Researcher: The starting design is a nanobody with this sequence: EVQLVESGGGLVQPGGSLRLSCAASGFTFSRYAMSWVRQAPGKGLEWIGRIYSGGSTWYNPSLKSLVTISRDNSKNTLYLQMNSLRAEDTATYYCARDTGEWYDSSPEYFDYWGQGTTVTVSS

Its target is mouse B box and SPRY domain-containing protein (Bspry): SPLLTQLWAASVLGSLSGVEEVLIDERTVSPLLHLSEDRRTLTFIAKKSKVCSDEPERFDHWPNALAATAFQTGLHAWIVNVKHSCAYKVGVASDQLPRKGSGNDCRLGHNAFSWVFSRYDQEFCFSHNGYHEPLPLLRCPAQLGMLLDLQAGELVFYEPASGTVLHIHRASFPQVLFPVFAVADQLISIVRGPLAT

Modelled complex:
Amino acid sequence: SPLLTQLWAASVLGSLSGVEEVLIDERTVSPLLHLSEDRRTLTFIAKKSKVCSDEPERFDHWPNALAATAFQTGLHAWIVNVKHSCAYKVGVASDQLPRKGSGNDCRLGHNAFSWVFSRYDQEFCFSHNGYHEPLPLLRCPAQLGMLLDLQAGELVFYEPASGTVLHIHRASFPQVLFPVFAVADQLISIVRGPLAT
Amino acid sequence: EVQLVESGGGLVQPGGSLRLSCAASGFTFSRYAMSWVRQAPGKGLEWIGRIYSGGSTWYNPSLKSLVTISRDNSKNTLYLQMNSLRAEDTATYYCARDTGEWYDSSPEYFDYWGQGTTVTVSS
Repeated sequence: SPLLTQLWAASVLGSLSGVEEVLIDERTVSPLLHLSEDRRTLTFIAKKSKVCSDEPERFDHWPNALAATAFQTGLHAWIVNVKHSCAYKVGVASDQLPRKGSGNDCRLGHNAFSWVFSRYDQEFCFSHNGYHEPLPLLRCPAQLGMLLDLQAGELVFYEPASGTVLHIHRASFPQVLFPVFAVADQLISIVRGPLAT
Repeated sequence: EVQLVESGGGLVQPGGSLRLSCAASGFTFSRYAMSWVRQAPGKGLEWIGRIYSGGSTWYNPSLKSLVTISRDNSKNTLYLQMNSLRAEDTATYYCARDTGEWYDSSPEYFDYWGQGTTVTVSS
């Protein structure tokens, strides 16, 4: 039930009061993005940056980036400030997500290697493997929380300010998952957890 | 039914300015991103830019300095302001409802198109 789901999310959030330190892996960052010095803010720049090195790990077409930290077991949470962007994707991806090319293999949500909450203007979806489930949100969230329970096989998207669960996805996830990000309007920023001060 | 009707085209001298309008009906205009696209005689389609429902814009980099896209959601109208026009800007200009994904400007993502308005830049 929606009430039970909200109580579950609040309970889990409370037990994870130390939100994890998630930082972007600069080697993965698309040339269409600028990464801040603290490795938390991705800004869409709409043309390739000449300072980006040619790395095997770097996305070269879609404006994607991965976090440096991989998750293999347990319960993990992180928060992204999305209030400035009307075009983004956030979620998790397998280490097998291809990095090169303009095909759907690298396009988040359009392949078996990525699971994302996405926004395009005023429309929201959860996307995986080319299946796009519309999420009829009444308002645009300013922050988006992710909770990954690898033992239960659950990925939860929630609004931190209210504790409201926006979507739960249940799956048998691959063994290694990274937080994954894409932005095609303005910027998104990973929120520091309380323990990161 | 969805309708998009462009207006404001015509003959303009080089260096001149022109504002095109696109009147929208048959859908909730304020909930959709919109694009402008042009086609010069004998050429393919050239995407000009996109405006999201909240007013954020993205432009074809080659045209960014020449154009401004705006919208008035209360009047269901999309605008294209063009300045410092040159002969190569002669084209038919279309507005389109944009269902594309992010910066993808492929014509397959524009589900409804107007019939176009012609701009001729000539002495």

How does the nanobody sit?

Modeller: It has no reliable predicted placement. All structures and outcomes here are computed, not measured. Numbering runs sequentially along each chain, without an antibody scheme.

Researcher: A33S+S56N+W58Y alters the binder's CDR1 and CDR2, which have no defined contacts yet. Does it leave affinity intact?

Modeller: Only in that predicted binding stays equally poor. The placement remains uncertain, so the starting design stands.

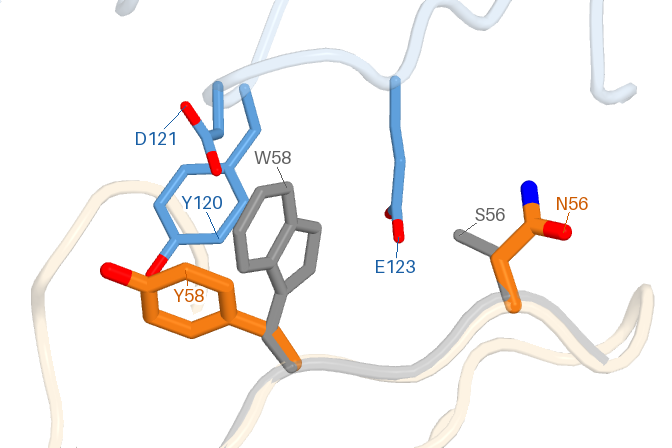
W58Y and S56N near target Tyr120, Asp121 and Glu123, with the old binder overlaid on the new pose (old side chains gray, new orange, target residues blue). Only one of the repeated predictions is pictured each time, with dashes for its possible hydrogen bonds; only those that persist from model to model count as bonds in the text.

Researcher: Should W58Y+T99R, in CDR2 and CDR3 of that unplaced binder, be avoided?

Modeller: No, it greatly boosts predicted binding and becomes the best design so far. Binder Tyr58 rests against target Phe44 and Ala46, while binder Arg99 forms a salt bridge with target Glu123. That charge pair may anchor the nanobody, though neither substitution is tested alone.

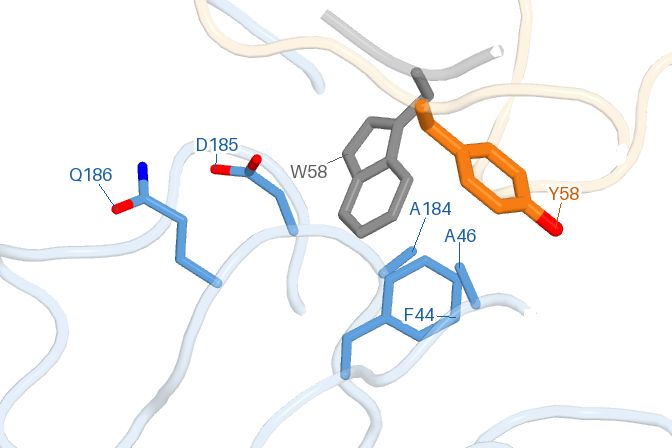
W58Y beside target Phe44, Ala46, Ala184, Asp185 and Gln186.

Researcher: Binder Gly100, in CDR3, grazes target Tyr120. G100E: keep or toss?

Modeller: Toss; predicted binding worsens sharply, and the nanobody loses its defined placement. A larger, charged residue may disturb this version of the loop, but there are no reliable contacts to show how.

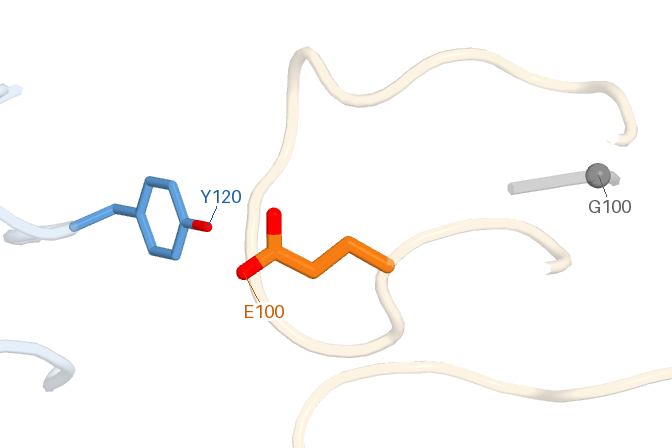
G100E near target Tyr120, with the old binder overlaid on the new pose.

Researcher: K64E+G100E+S105L combines that substitution with changes at framework Lys64 and CDR3 Ser105, neither in steady contact. Is it worth synthesizing for tighter binding?

Modeller: Probably not; predicted binding looks unchanged, so it is set aside. Binder Leu105 meets target Phe44 and Ala46, binder Glu100 only brushes target Tyr120, and binder Glu64 stays free. The added hydrophobic contact might offset a cost of G100E.

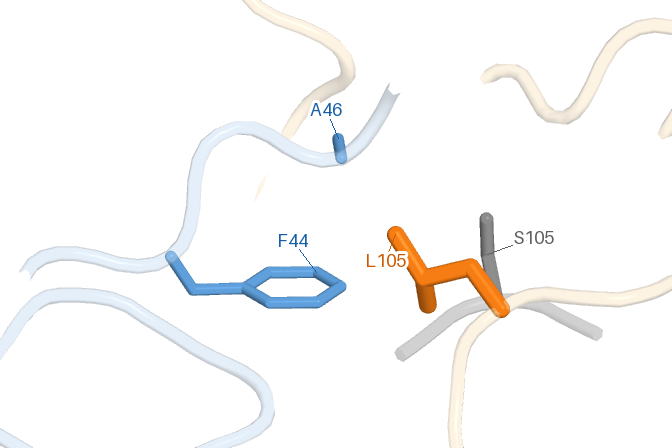
S105L near target Phe44 and Ala46, with the old binder overlaid on the new pose.

Researcher: In CDR3, Tyr103 lies against target Leu32, Phe44, Trp62 and Pro63 and hydrogen-bonds to the target's His61 backbone. Binder Asp104 pairs with target Arg107. Predict the effect of Y103L+D104F on complex formation.

Modeller: It is predicted to be about unaffected, and the variant is not adopted. Binder Leu103 retains target Phe44 and Pro63, while binder Phe104 covers target His61 and Trp62. New packing plausibly balances the lost polar bonds.

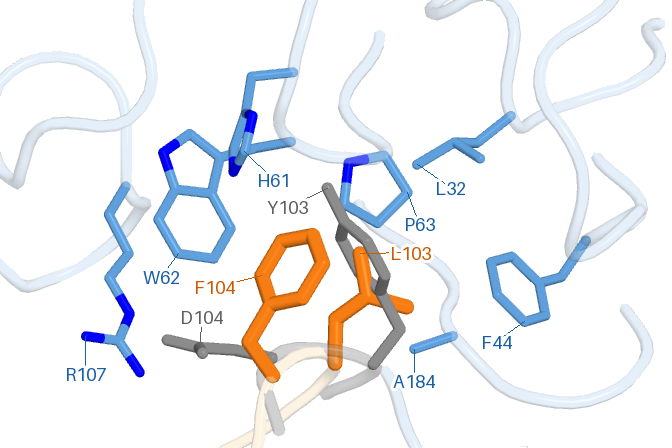
Y103L+D104F among target Leu32, Phe44, His61, Trp62, Pro63 and Arg107.

Researcher: CDR3 Glu101 forms salt bridges with target Lys89 and Arg107 and a hydrogen bond with target His110. Does E101Q leave affinity intact?

Modeller: No, predicted affinity drops steeply, and no dependable pose remains. Glutamine is similar in size but uncharged, which suggests this basic patch needs a negative partner.

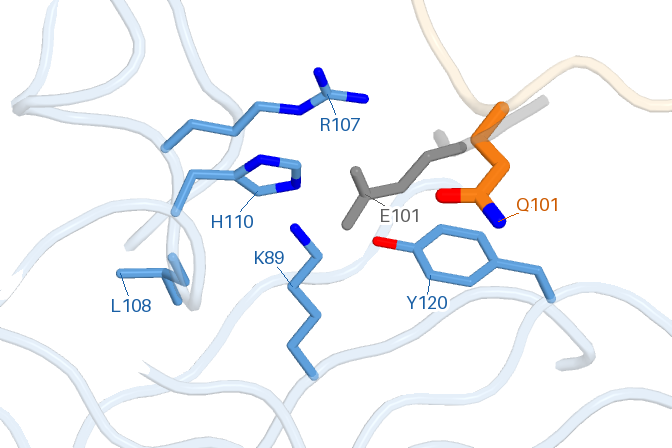
E101Q beside target Lys89, Arg107, His110 and Tyr120.

Researcher: CDR2 Ser56 hydrogen-bonds to target Asp185, and framework Lys64 has no lasting partner. Should S56N+K64E be avoided?

Modeller: No, it improves modelled binding and becomes the best design so far. Binder Asn56 keeps the hydrogen bond and adds packing against that aspartate. Binder Glu64 forms a salt bridge with target Lys47, so the charge reversal may turn repulsion into attraction.

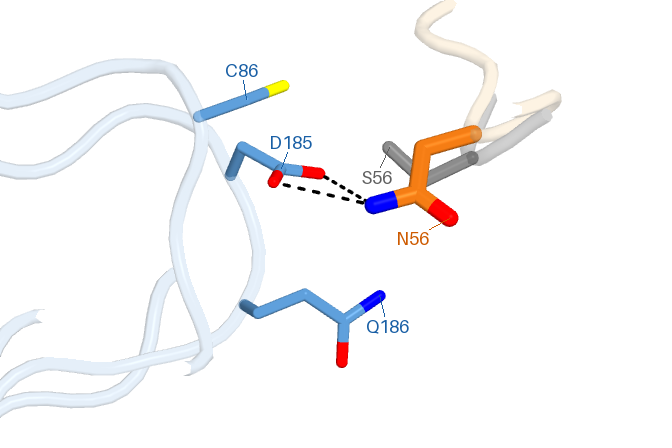
S56N beside target Cys86, Asp185 and Gln186.

Researcher: N56S reverts the binder asparagine now lying against target Asp185. Keep or toss?

Modeller: Either; predicted binding is about the same, and binder Asn56 stays by default. Serine still makes the hydrogen bond, so the extra packing seems dispensable, pointing to K64E as the likelier source of the preceding gain.

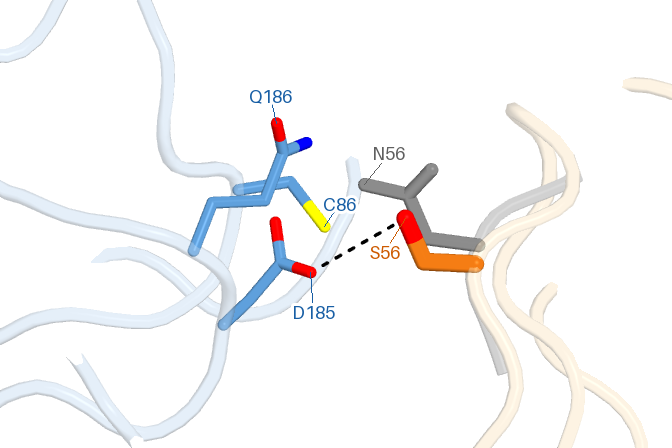
N56S beside target Cys86, Asp185 and Gln186.

Researcher: CDR1 Tyr32 skims target Asp121, CDR2 Tyr58 contacts target Phe44 and Ala46, and CDR3 Asp98 hydrogen-bonds to target Tyr120. Is Y32H+Y58L+D98W worth synthesizing?

Modeller: No, it is predicted to bind worse. The pose shifts: binder His32 makes only glancing contact, binder Leu58 misses target Ala46, and binder Trp98 presses against target Ala87 and Tyr120. That tyrosine loses hydrogen bonds from binder positions 50 and 98. Bulk replacing a polar partner may hurt, but the blame cannot be separated.

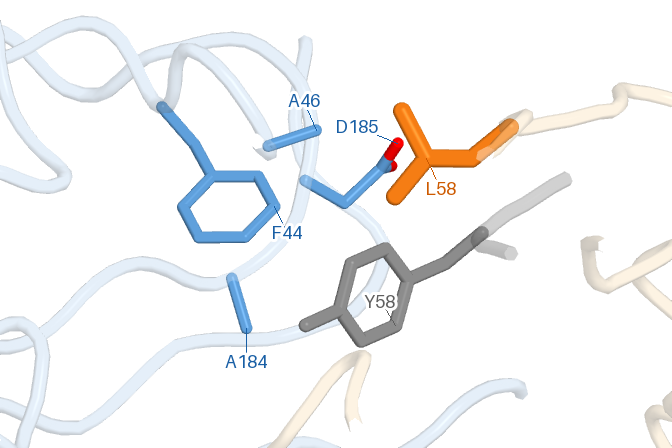
Y58L beside target Phe44, Ala46, Ala184 and Asp185.

Researcher: Binder Tyr32 has only that light contact with target Asp121, and CDR3 Arg97 has no steady one. What does Y32W+R97K do to complex formation?

Modeller: It is predicted to be disfavoured. Binder Trp32 settles against target Glu123, binder Arg99 loses its packing there, and binder Lys97 stays unengaged. The tryptophan may crowd the arginine, though R97K could also affect loop shape.

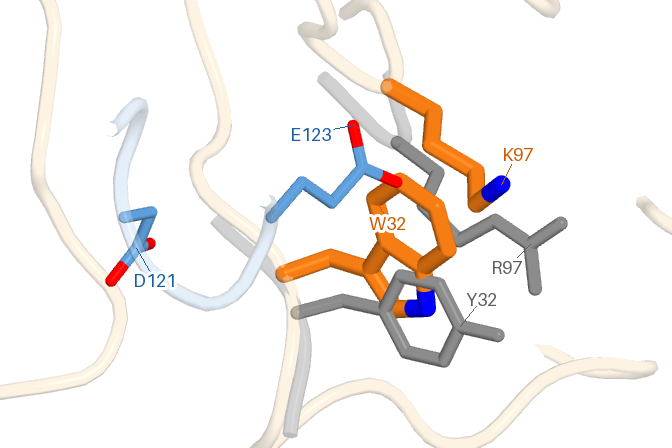
Y32W+R97K with target Asp121 and Glu123.

Researcher: Binder Asp98 bonds to target Tyr120, which binder Gly100 grazes, and binder Tyr103 now contacts target Leu32, His61 and Trp62. Does D98M+G100F+Y103L preserve affinity?

Modeller: No, computed affinity drops. Binder Met98 offers target Tyr120 packing instead of a hydrogen bond, and binder Phe100 hardly reaches it. Binder Leu103 sits against target Phe44, Trp62 and Pro63. Binder Arg50 also loses its bond to target Tyr120, so removing both polar partners may again contribute.

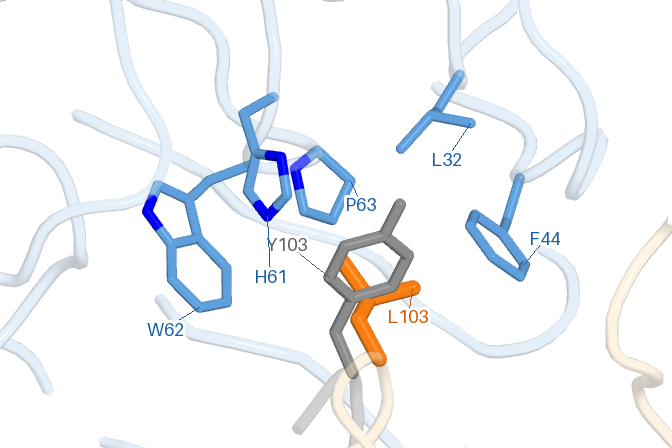
Y103L among target Leu32, Phe44, His61, Trp62 and Pro63.

Researcher: In CDR3, Gly100 skims target Tyr120, while Glu101 engages target Lys89, Arg107 and His110. Binder Ser105 and Pro107 lack steady contacts. Should G100E+E101G+S105L+P107T be avoided?

Modeller: No, predicted binding rises, making this the best design so far. Binder Glu100 takes over the salt bridge to target Lys89, makes a backbone hydrogen bond to target Arg107 and leans on target Tyr120. Binder Gly101 bonds to that tyrosine through its backbone, while binder Leu105 and Thr107 remain free. The acid has effectively moved one position, perhaps helped by glycine's flexibility, though no substitution is isolated.

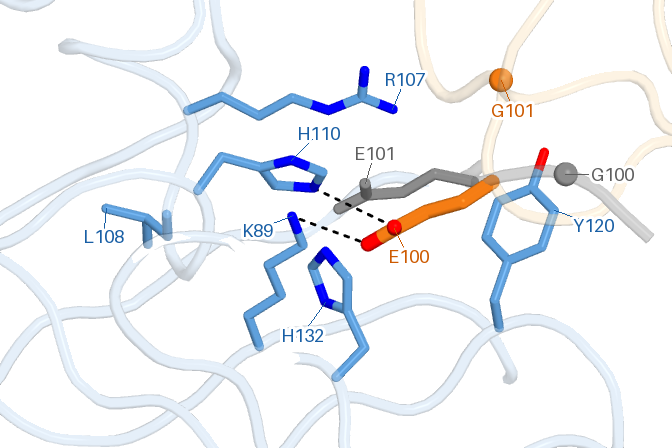
G100E and E101G among target Lys89, Arg107, His110 and Tyr120.

Researcher: Binder Tyr103 now rests on target Leu32 and Ala46, while CDR2 Gly54 and CDR3 Leu105 are unengaged. G54S+Y103L+L105D: keep or toss?

Modeller: Toss; modelled binding is much worse. Binder Leu103 contacts target Leu32, Phe44 and Ala46, binder Asp105 brushes target His61, and binder Ser54 finds no partner. Contacts also rearrange in CDR1 and CDR2, but nothing clearly explains so large a drop.

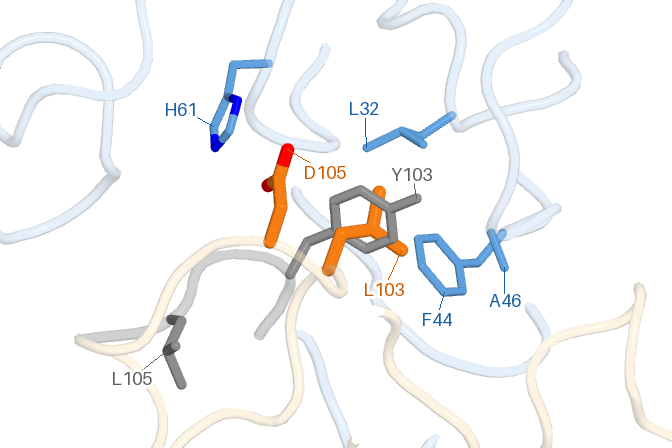
Y103L and L105D near target Leu32, Phe44, Ala46 and His61.

Researcher: Binder Asp104 now lies against target Trp62, and binder Leu105 remains free. Is D104Y+L105D worth synthesizing?

Modeller: Likely yes; predicted binding improves, and both substitutions are kept. Binder Tyr104 has no stable contact, and binder Asp105 only grazes target His61. However, binder Glu100 gains a salt bridge to target Arg107, and binder Trp102 and Tyr103 gain packing on target Trp62 and His61, respectively. The benefit may therefore come indirectly, through loop shape.

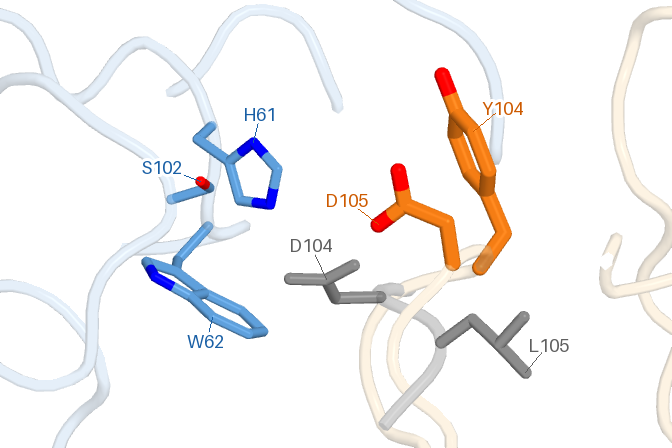
D104Y+L105D near target His61, Trp62 and Ser102.

Researcher: Which design is best overall?

Modeller: That variant, which has a confident modelled interface and far better predicted binding than the start. It carries S56N+W58Y+K64E+T99R+G100E+E101G+D104Y+S105D+P107T: EVQLVESGGGLVQPGGSLRLSCAASGFTFSRYAMSWVRQAPGKGLEWIGRIYSGGNTYYNPSLESLVTISRDNSKNTLYLQMNSLRAEDTATYYCARDREGWYYDSTEYFDYWGQGTTVTVSS

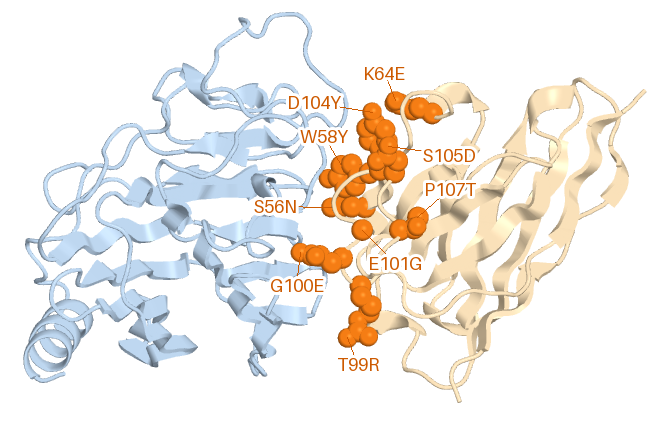
The final complex, with the target pale blue, the binder pale orange and side chains that differ from the start as orange spheres.

Researcher: What does this target want from a binder?

Modeller: The predictions favour matched charges in CDR3: a glutamate at 100 or 101 facing target Lys89, Arg107 and His110, and an arginine at 99 facing target Glu123.

They also favour aromatic packing. Binder Trp102, never varied, nestles among target residues including Trp62, Pro63, Tyr88 and Tyr120. Binder Tyr52 covers target Cys86 and Ala87, binder Tyr58 meets target Phe44 and Ala46, and binder Tyr103 meets target Leu32, His61 and Trp62.

Hydrogen bonds complete the interface. Binder Arg50 and Asp98 hold target Tyr120, binder Ser53 reaches target Asp121 and Gln122, and either serine or asparagine at binder 56 suits target Asp185. Binder Glu64 appears helpful when it pairs with target Lys47, although the final model lacks that bridge.

The predictions argue against neutralizing the acid at the basic patch, or adding a second beside it with no other change. More tentatively, they discourage hydrophobic residues at binder 98 and leucine at binder 103, which appear only in combinations and never in an improved variant.